# Fitting a nanobody to a bacterial response regulator

An exposed hydrophobic patch with a charged rim asks two things of a binder: cover the greasy side chains, and give the nearby polar groups partners to replace the water they lose. The target here, a bacterial response regulator, posed that problem to a nanobody. All structures and binding outcomes below were computed, and none was measured.

Target sequence: MKKILIVDDSVSIANAMRRALESLRYEVETLHESATFFDGRVTAFDPDLLILDINMPRFDGFYVLEMAKKINTCPRAKFLMCSTKIFEQDLNRARSLGADDFLIKPFNAAELTAKISALIGPP

Starting nanobody: EVQLVESGGGLVQTGGSLRLSCTASGSISRFKLLGWYRQVPGTQYELVAGIVNDGSTLYEDSVKGRFTISRDNAKNTLYLQMNSLKPEDTGMYYCAGYDRRRRRYSWGQGTQVTVSS

Backbone model:
Amino acid sequence: MKKILIVDDSVSIANAMRRALESLRYEVETLHESATFFDGRVTAFDPDLLILDINMPRFDGFYVLEMAKKINTCPRAKFLMCSTKIFEQDLNRARSLGADDFLIKPFNAAELTAKISALIGPP
Amino acid sequence: EVQLVESGGGLVQTGGSLRLSCTASGSISRFKLLGWYRQVPGTQYELVAGIVNDGSTLYEDSVKGRFTISRDNAKNTLYLQMNSLKPEDTGMYYCAGYDRRRRRYSWGQGTQVTVSS
Repeated sequence: MKKILIVDDSVSIANAMRRALESLRYEVETLHESATFFDGRVTAFDPDLLILDINMPRFDGFYVLEMAKKINTCPRAKFLMCSTKIFEQDLNRARSLGADDFLIKPFNAAELTAKISALIGPP
Repeated sequence: EVQLVESGGGLVQTGGSLRLSCTASGSISRFKLLGWYRQVPGTQYELVAGIVNDGSTLYEDSVKGRFTISRDNAKNTLYLQMNSLKPEDTGMYYCAGYDRRRRRYSWGQGTQVTVSS
């Protein structure tokens, strides 16, 4: 079915999202270390959607977005950026790098589902 | 398939330098991303430094300013100059490239870097 990859250094937040999305019958994987994004596992998973946290150590979400687009490791994927705080300059930067939408933390399951359905449709 | 062979690892004291080399059996221009990875125990590989086929480079935050990635297309060789080495830089380093035609990574065998206190 539809495959979702969650990239967030917060294990608790990533697991909460995974549980909600798996209950809706999406296939979900999580990645908690941005430096492992480019080791081939993401390419092998071949997600339909990446939910990508902005504030991560080592490689932040903007950097992951930019490089994933440049090397085209996720050719079918939509990119949903996620952050606790989003300023207008962050939105402009993410759009210029090819992000498809944004989600501001905290959010509930309905907000998450609405964003995902709009980007990739039902599971 | 393009084979990748690393060399240049070794034991060095804190503050020292090493230069890693990765020689390819064919053209390195086929790789969209060509880079140096460090293996985290338990099967994870973390990107340390990479070079994209458009020439842009990327560096993990902890190595910026200390490590320099470069390539020599004529020799089909990728380099990592590692300066100001710290004990936390210790690890097995792999050369790897994302082959856009095969849509998968090609990996070398690894070279050990050990930085003593």

Residues are numbered sequentially along each chain, without an antibody numbering scheme.

In the starting model, the nanobody's framework lay against the target's loops around Phe38 and Arg58. CDR2 met a target helix bearing Tyr63, Met67, Lys70 and Ile71, with CDR1 and CDR3 adding contacts nearby. In each round, a script made substitutions in the incumbent, the best design so far.

## Round 1: R101I

Binder Arg101, in CDR3, had no steady contact with the target. R101I left the predicted hold looser, and the starting design stayed. The variant had no reliable pose, and the contacts did not explain the loss.

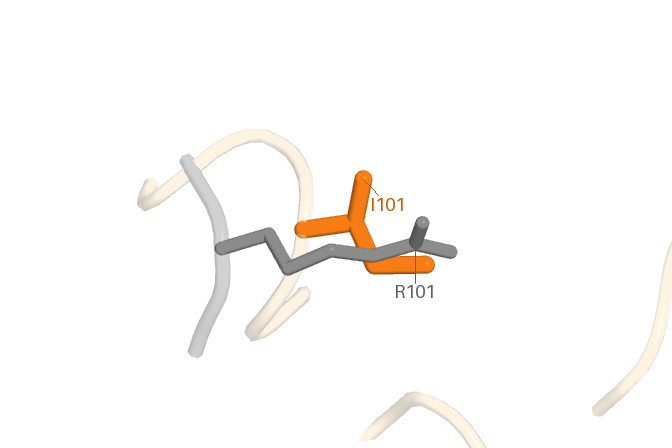
R101I overlaid on the earlier pose, with the old side chain gray and the new one orange; target residues, blue elsewhere, are too distant to appear. Throughout, dashed lines are the polar contacts of just the one model drawn; the text counts only contacts that most of the models share.

## Round 2: D54N

Binder Asp54, in CDR2, formed a salt bridge with target Lys70. D54N weakened predicted binding and was dropped. No dependable pose emerged, but asparagine keeps roughly aspartate's shape without its charge, so the charge probably mattered.

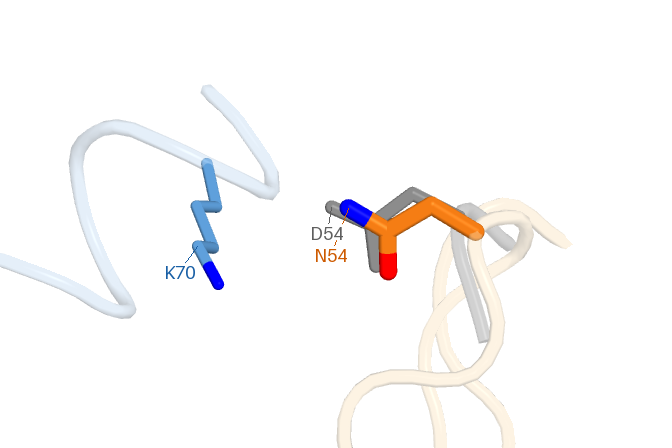
D54N overlaid on the earlier pose, beside target Lys70.

## Round 3: L58M/Y98W

Binder Leu58 rested against target Phe59, Tyr63 and Met67, while binder Tyr98 met target Thr43 and Thr73. Introduced together, L58M/Y98W improved computed affinity and gave a new incumbent.

Met58 kept target Phe59 and Met67, and Trp98 kept Thr43. Elsewhere, binder Tyr37 gained contact with target Asp39, and binder Val52 with target Met67. Flexible methionine may have let the surfaces settle together, though neither substitution was tested alone.

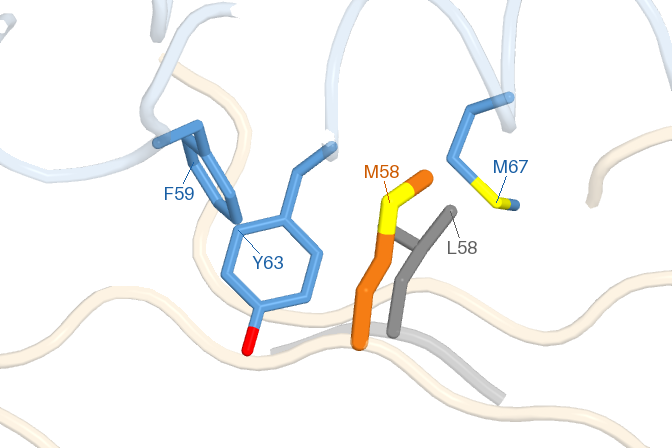
L58M with target Phe59, Tyr63 and Met67.

## Round 4: N53D/S56T

Next came N53D/S56T in CDR2, where Asn53 had no regular partner and Ser56 hydrogen-bonded to target Lys70. Predicted affinity improved, and both were carried forward.

Asp53 stayed out of contact, while Thr56 traded the hydrogen bond for packing against target Met67 and Lys70. Among other shifts, binder Val52 moved from target Met67 to Lys70, and binder Met58 left target Phe59. Threonine's extra methyl plausibly suited the helix's nonpolar surface, but the credit belongs to the pair.

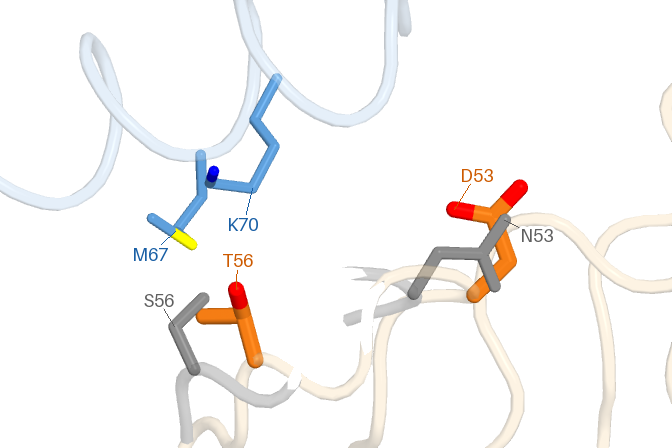
N53D/S56T with target Met67 and Lys70.

## Round 5: K32Y/Y105I

Binder Lys32 leaned on target Ile71. Binder Tyr105 hydrogen-bonded to the backbone of target Phe38 and lay over Asp39 and Gly40. Here K32Y/Y105I sharply lowered predicted binding and was discarded. The variant could not be placed reliably. Isoleucine's side chain cannot make that hydrogen bond, although either substitution could have been responsible.

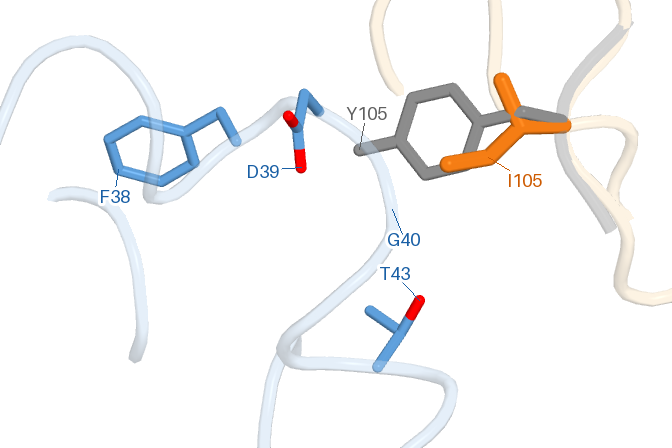
Y105I overlaid on the earlier pose, with target Phe38, Asp39, Gly40 and Thr43.

## Round 6: L33F/T57Y

Binder Leu33 touched target Ile71, and binder Thr57 grazed target Tyr63. Taking on L33F/T57Y meant a predicted loss of binding, so the incumbent stood.

Phe33 still met target Ile71, and Tyr57 made a backbone hydrogen bond to target Tyr63. Despite other gains in CDR2, binder Val52 lost target Ile71, and binder Tyr45 lost its backbone bond to target Asp39. The larger rings may have nudged the binder out of position.

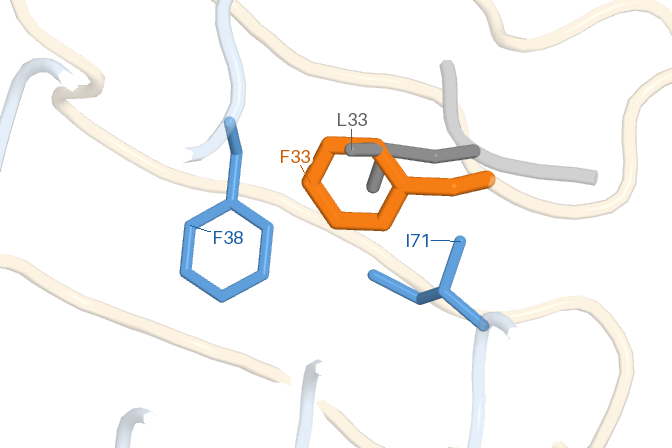
L33F with target Phe38 and Ile71.

## Round 7: V52T/D54R

Binder Val52 packed against target Lys70 and Ile71, and binder Asp54 paired with that lysine. V52T/D54R left the modelled grip far looser and was rejected.

Thr52 shifted to target Met67, and Arg54 found no lasting partner. A positive charge facing the lysine was a likely cost, consistent with round 2, though the more polar threonine may have contributed.

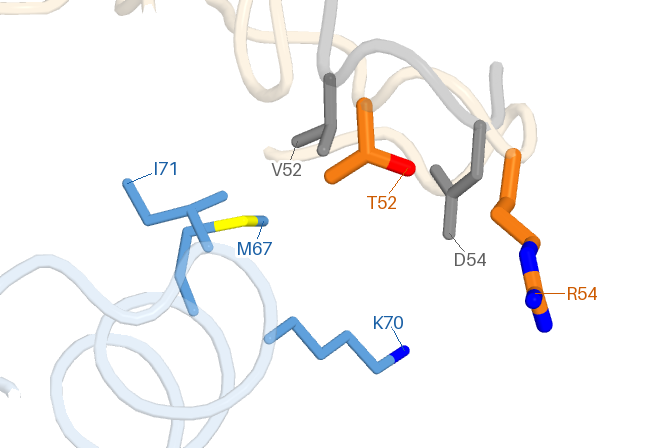
V52T/D54R with target Met67, Lys70 and Ile71.

## Round 8: Y105N

Y105N replaced only the binder tyrosine lying along target Phe38, Asp39 and Gly40. It greatly weakened predicted binding and was not kept. No trustworthy pose remained. Asparagine can form hydrogen bonds, but it probably lacked the reach and flat surface that tyrosine offered this loop.

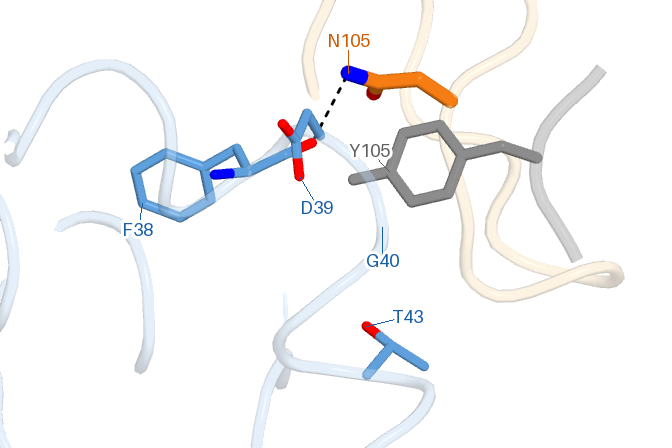
Y105N with target Phe38, Asp39, Gly40 and Thr43.

## Round 9: R103M/Y105W

Binder Arg103 had no stable contact, while Tyr105 bonded to the target's Phe38 backbone. With R103M/Y105W introduced, computed affinity was severely compromised, and the incumbent remained. The pose was uncertain. Tryptophan is bulkier than tyrosine and places its donor differently, which may have spoiled the fit, but losing the arginine could also have mattered.

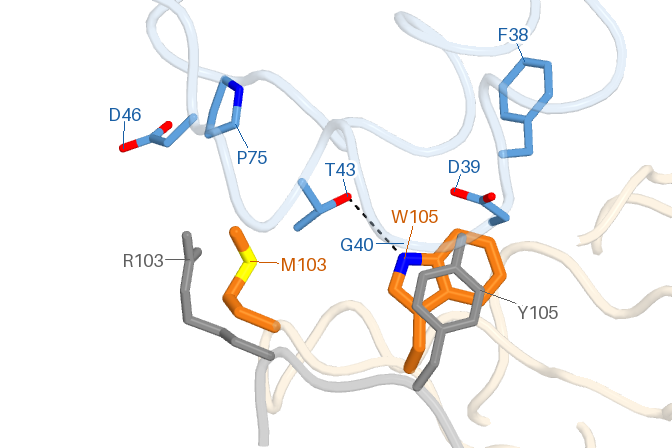
R103M/Y105W with target residues including Phe38, Gly40, Thr43 and Pro75.

## Round 10: W98L

W98L changed the CDR3 tryptophan resting on target Thr43. Predicted affinity improved, and the variant became the incumbent.

Leu98 only brushed target Ile71, but binder Arg103 gained a hydrogen bond to the backbone of target Asn72. The smaller side chain may have given CDR3 room to settle. Arriving in a successful pair had evidently not made tryptophan the best choice here.

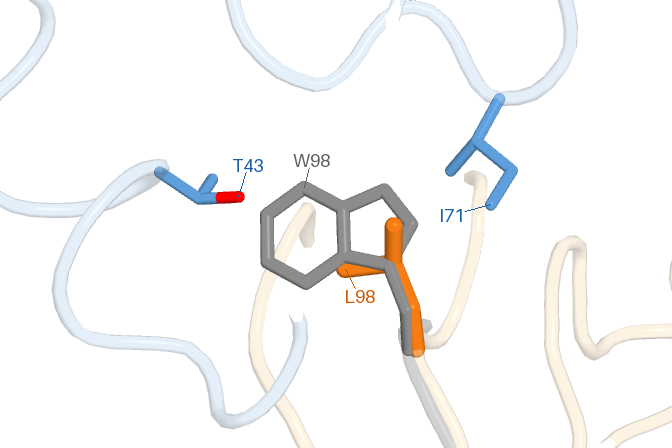
W98L with target Thr43 and Ile71.

## Round 11: K32F/Y105T

Binder Lys32 contacted target Ile71, and binder Tyr105 lined the target's Phe38 loop. K32F/Y105T lowered modelled binding steeply and was set aside. It yielded no credible pose. Threonine, like asparagine, was probably too short to stand in for tyrosine, while the share owed to K32F was unknown.

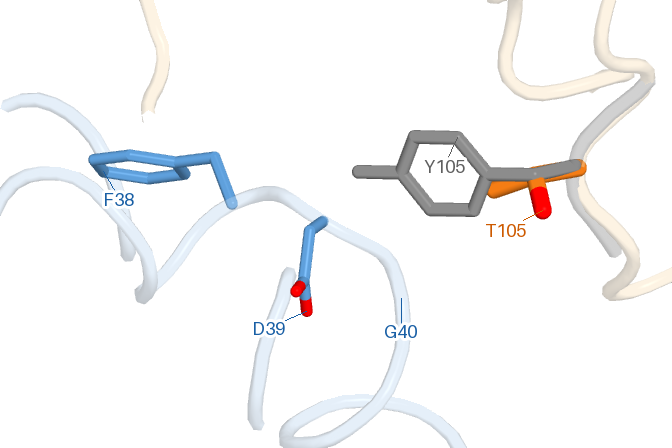
Y105T overlaid on the earlier pose, with target Phe38, Asp39 and Gly40.

## Round 12: M58Y/Y105L

Binder Met58 now sat among target Phe38, Tyr63, Met67 and Ile71, while binder Tyr105 covered target Asp39 and Gly40. Adopting M58Y/Y105L would have brought a large predicted loss, so the incumbent stayed. The binder's placement was unresolved. Leucine offers no hydroxyl, and a rigid ring at position 58 may have crowded its neighbours.

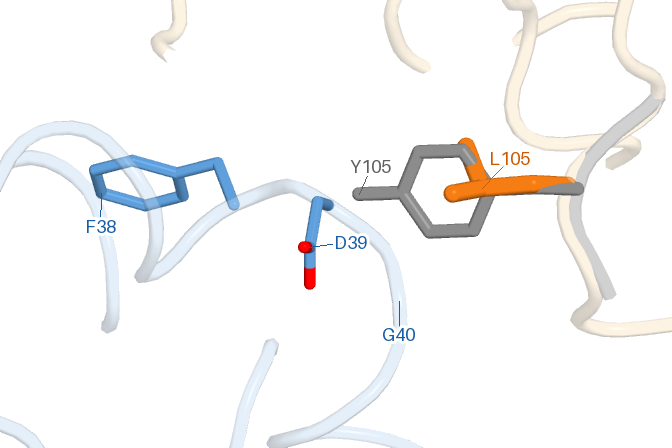
Y105L overlaid on the earlier pose, with target Phe38, Asp39 and Gly40.

## Round 13: L33Y/D54Y/T57S/Y59F

Binder Leu33 met target Ile71, and binder Asp54 paired with target Lys70. Binder Thr57 and Tyr59 skimmed target Tyr63, with Tyr59 also grazing target Phe59. L33Y/D54Y/T57S/Y59F left the predicted hold much looser, and none was kept.

Without a reliable pose, the cause stayed open. The set did repeat features of earlier setbacks: a ring at binder position 33 and no negative charge at 54.

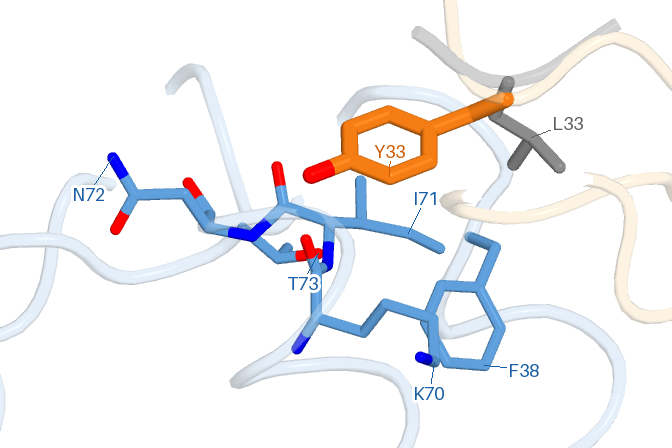
L33Y overlaid on the earlier pose, with target residues including Phe38, Lys70 and Ile71.

## Round 14: L34I/T57I/Y59L/R100K

Binder Leu34 and Arg100 had no steady partners. Binder Thr57 lightly touched target Tyr63, and binder Tyr59 brushed target Phe59 and Tyr63. L34I/T57I/Y59L/R100K strengthened predicted binding, and the whole set entered the incumbent.

Ile57 and Leu59 kept the same faint contacts, while Ile34 and Lys100 stayed off the target. The contacts did not explain the gain, which might have come from subtle changes in loop shape.

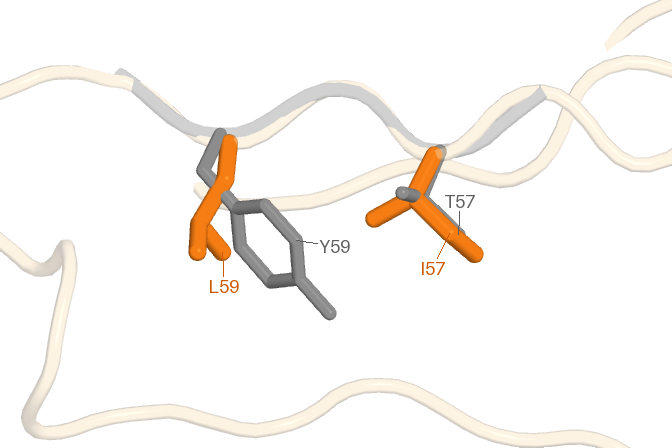
T57I/Y59L, with no target residue near enough to draw.

## Round 15: M58W/R103L

Binder Met58 nestled against target Phe38, Tyr63 and Met67, while binder Arg103 skimmed target Thr43, Asn72 and Pro75. Introducing M58W/R103L badly compromised expected affinity, and both were dropped. No convincing pose emerged. Tryptophan may have overfilled the space methionine occupied, although its effect was not separated from that of R103L.

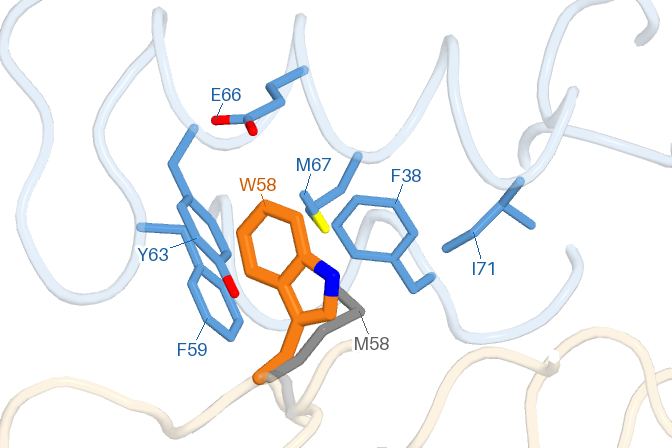
M58W overlaid on the earlier pose, with target residues including Phe38, Phe59, Tyr63 and Met67.

## Round 16: K32L/I34M/M58L/Y105F

This round brought K32L/I34M/M58L/Y105F. In the binder, Lys32 touched target Ile71, Ile34 had no partner, Met58 met target Phe38, Tyr63 and Met67, and Tyr105 bonded to the target's Phe38 backbone. Predicted affinity worsened greatly, leaving the incumbent in place.

The complex could not be modelled with confidence. Phenylalanine lacks only tyrosine's hydroxyl, so the result fitted a role for that hydrogen bond without isolating it.

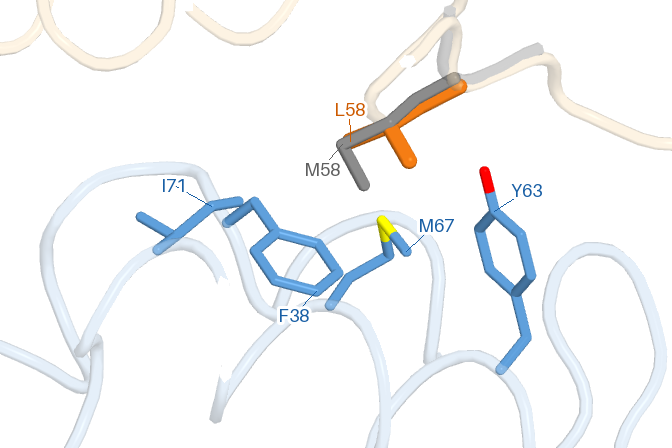
M58L overlaid on the earlier pose, with target Phe38, Tyr63, Met67 and Ile71.

## Round 17: K32H

Binder Lys32, in CDR1, lay against target Ile71. Here K32H sharply lowered computed binding and was rejected.

His32 still reached target Ile71, and binder Val52 lost contact with target Lys70, which hardly explained so large a drop. Lysine's flexibility or charge may have mattered. The result also cautioned against blaming binder position 105 alone in rounds 5, 11 and 16.

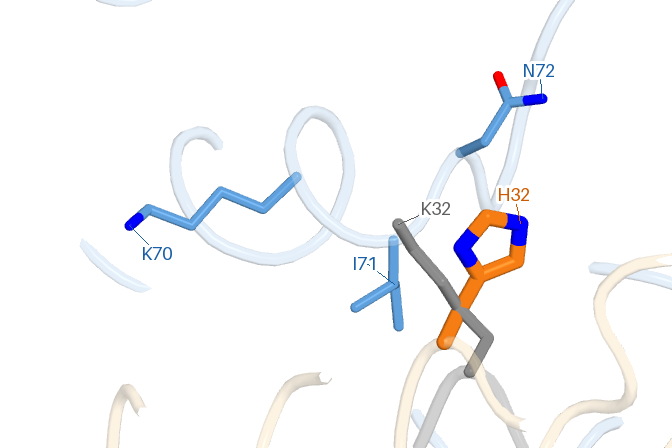
K32H with target Lys70, Ile71 and Asn72.

## Round 18: L59V

Binder Leu59 made glancing contact with target Phe59 and Tyr63. Taking on L59V produced essentially no change in predicted binding, and the incumbent kept its leucine. Val59 grazed the same residues, suggesting that the exact shape of this side chain mattered little.

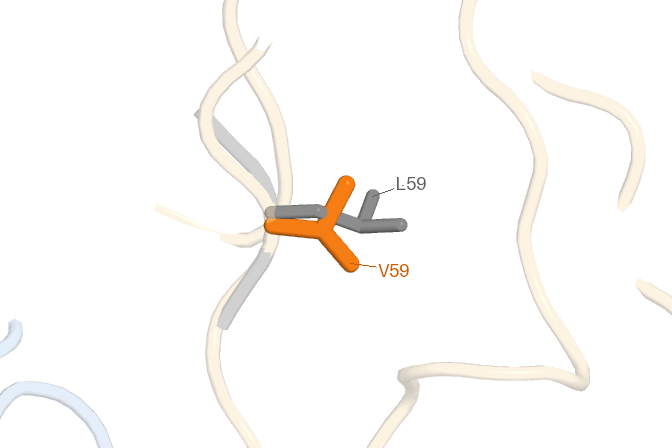
L59V, with no target residue near enough to draw.

## Round 19: K32F/L98Y

Binder Lys32 packed against target Ile71, which binder Leu98 only brushed. K32F/L98Y left the predicted hold far looser and was discarded. It gave no dependable pose. Both substitutions were plausible culprits, since replacing Lys32 had hurt in round 17 and removing a ring at position 98 had helped in round 10.

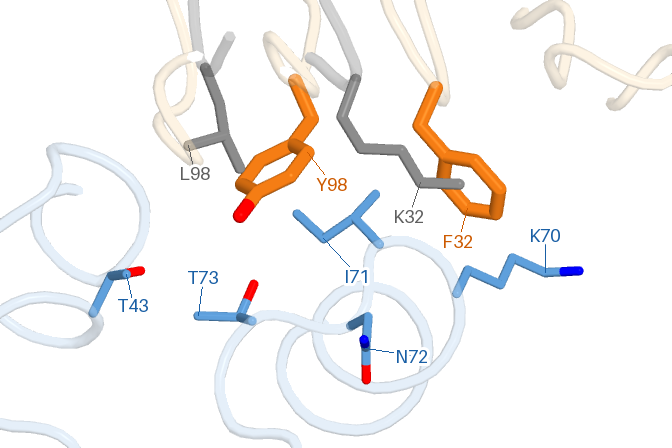
K32F/L98Y with target residues including Thr43, Lys70 and Ile71.

## The resulting design and what the target favors

The best design was the incumbent from round 14, carrying L34I/N53D/S56T/T57I/L58M/Y59L/Y98L/R100K relative to the start. Its predicted binding was far better than the starting nanobody's, and its interface was modelled with confidence.

Final sequence: EVQLVESGGGLVQTGGSLRLSCTASGSISRFKLIGWYRQVPGTQYELVAGIVDDGTIMLEDSVKGRFTISRDNAKNTLYLQMNSLKPEDTGMYYCAGLDKRRRRYSWGQGTQVTVSS

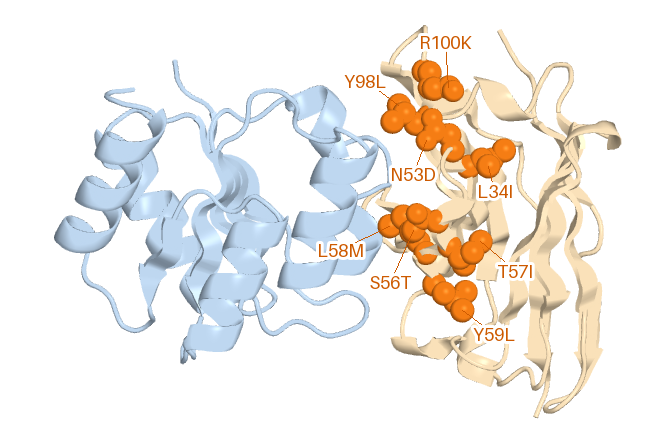
The final complex, with the target pale blue, the binder pale orange and side chains that differ from the start as orange spheres.

Much of the modelled interface came from framework residues that were never varied. Binder Tyr37, Gln44, Tyr45, Leu47 and Trp107 engaged the target between Ala35 and Asp39, while binder Glu46 and Glu60 formed salt bridges with target Arg58.

On that base, the predictions favor three binder residues supported by single substitutions: Tyr105, whose ring and hydroxyl met the target's Phe38 loop; Lys32, long and flexible beside target Ile71; and Asp54, negatively charged opposite target Lys70. They also favor leucine over tryptophan at binder position 98. With less certainty, because these changed only in combination, they favor modest side chains along the target's helix: binder Leu33, Val52, Thr56 and Met58. Binder position 59 accepted leucine or valine.

The predictions argue against replacing binder Tyr105 or Lys32, removing the charge at 54, or putting bulky rings at 33, 58 or 98. Even a residue with no steady contact, such as binder Arg101, should not be assumed free to change.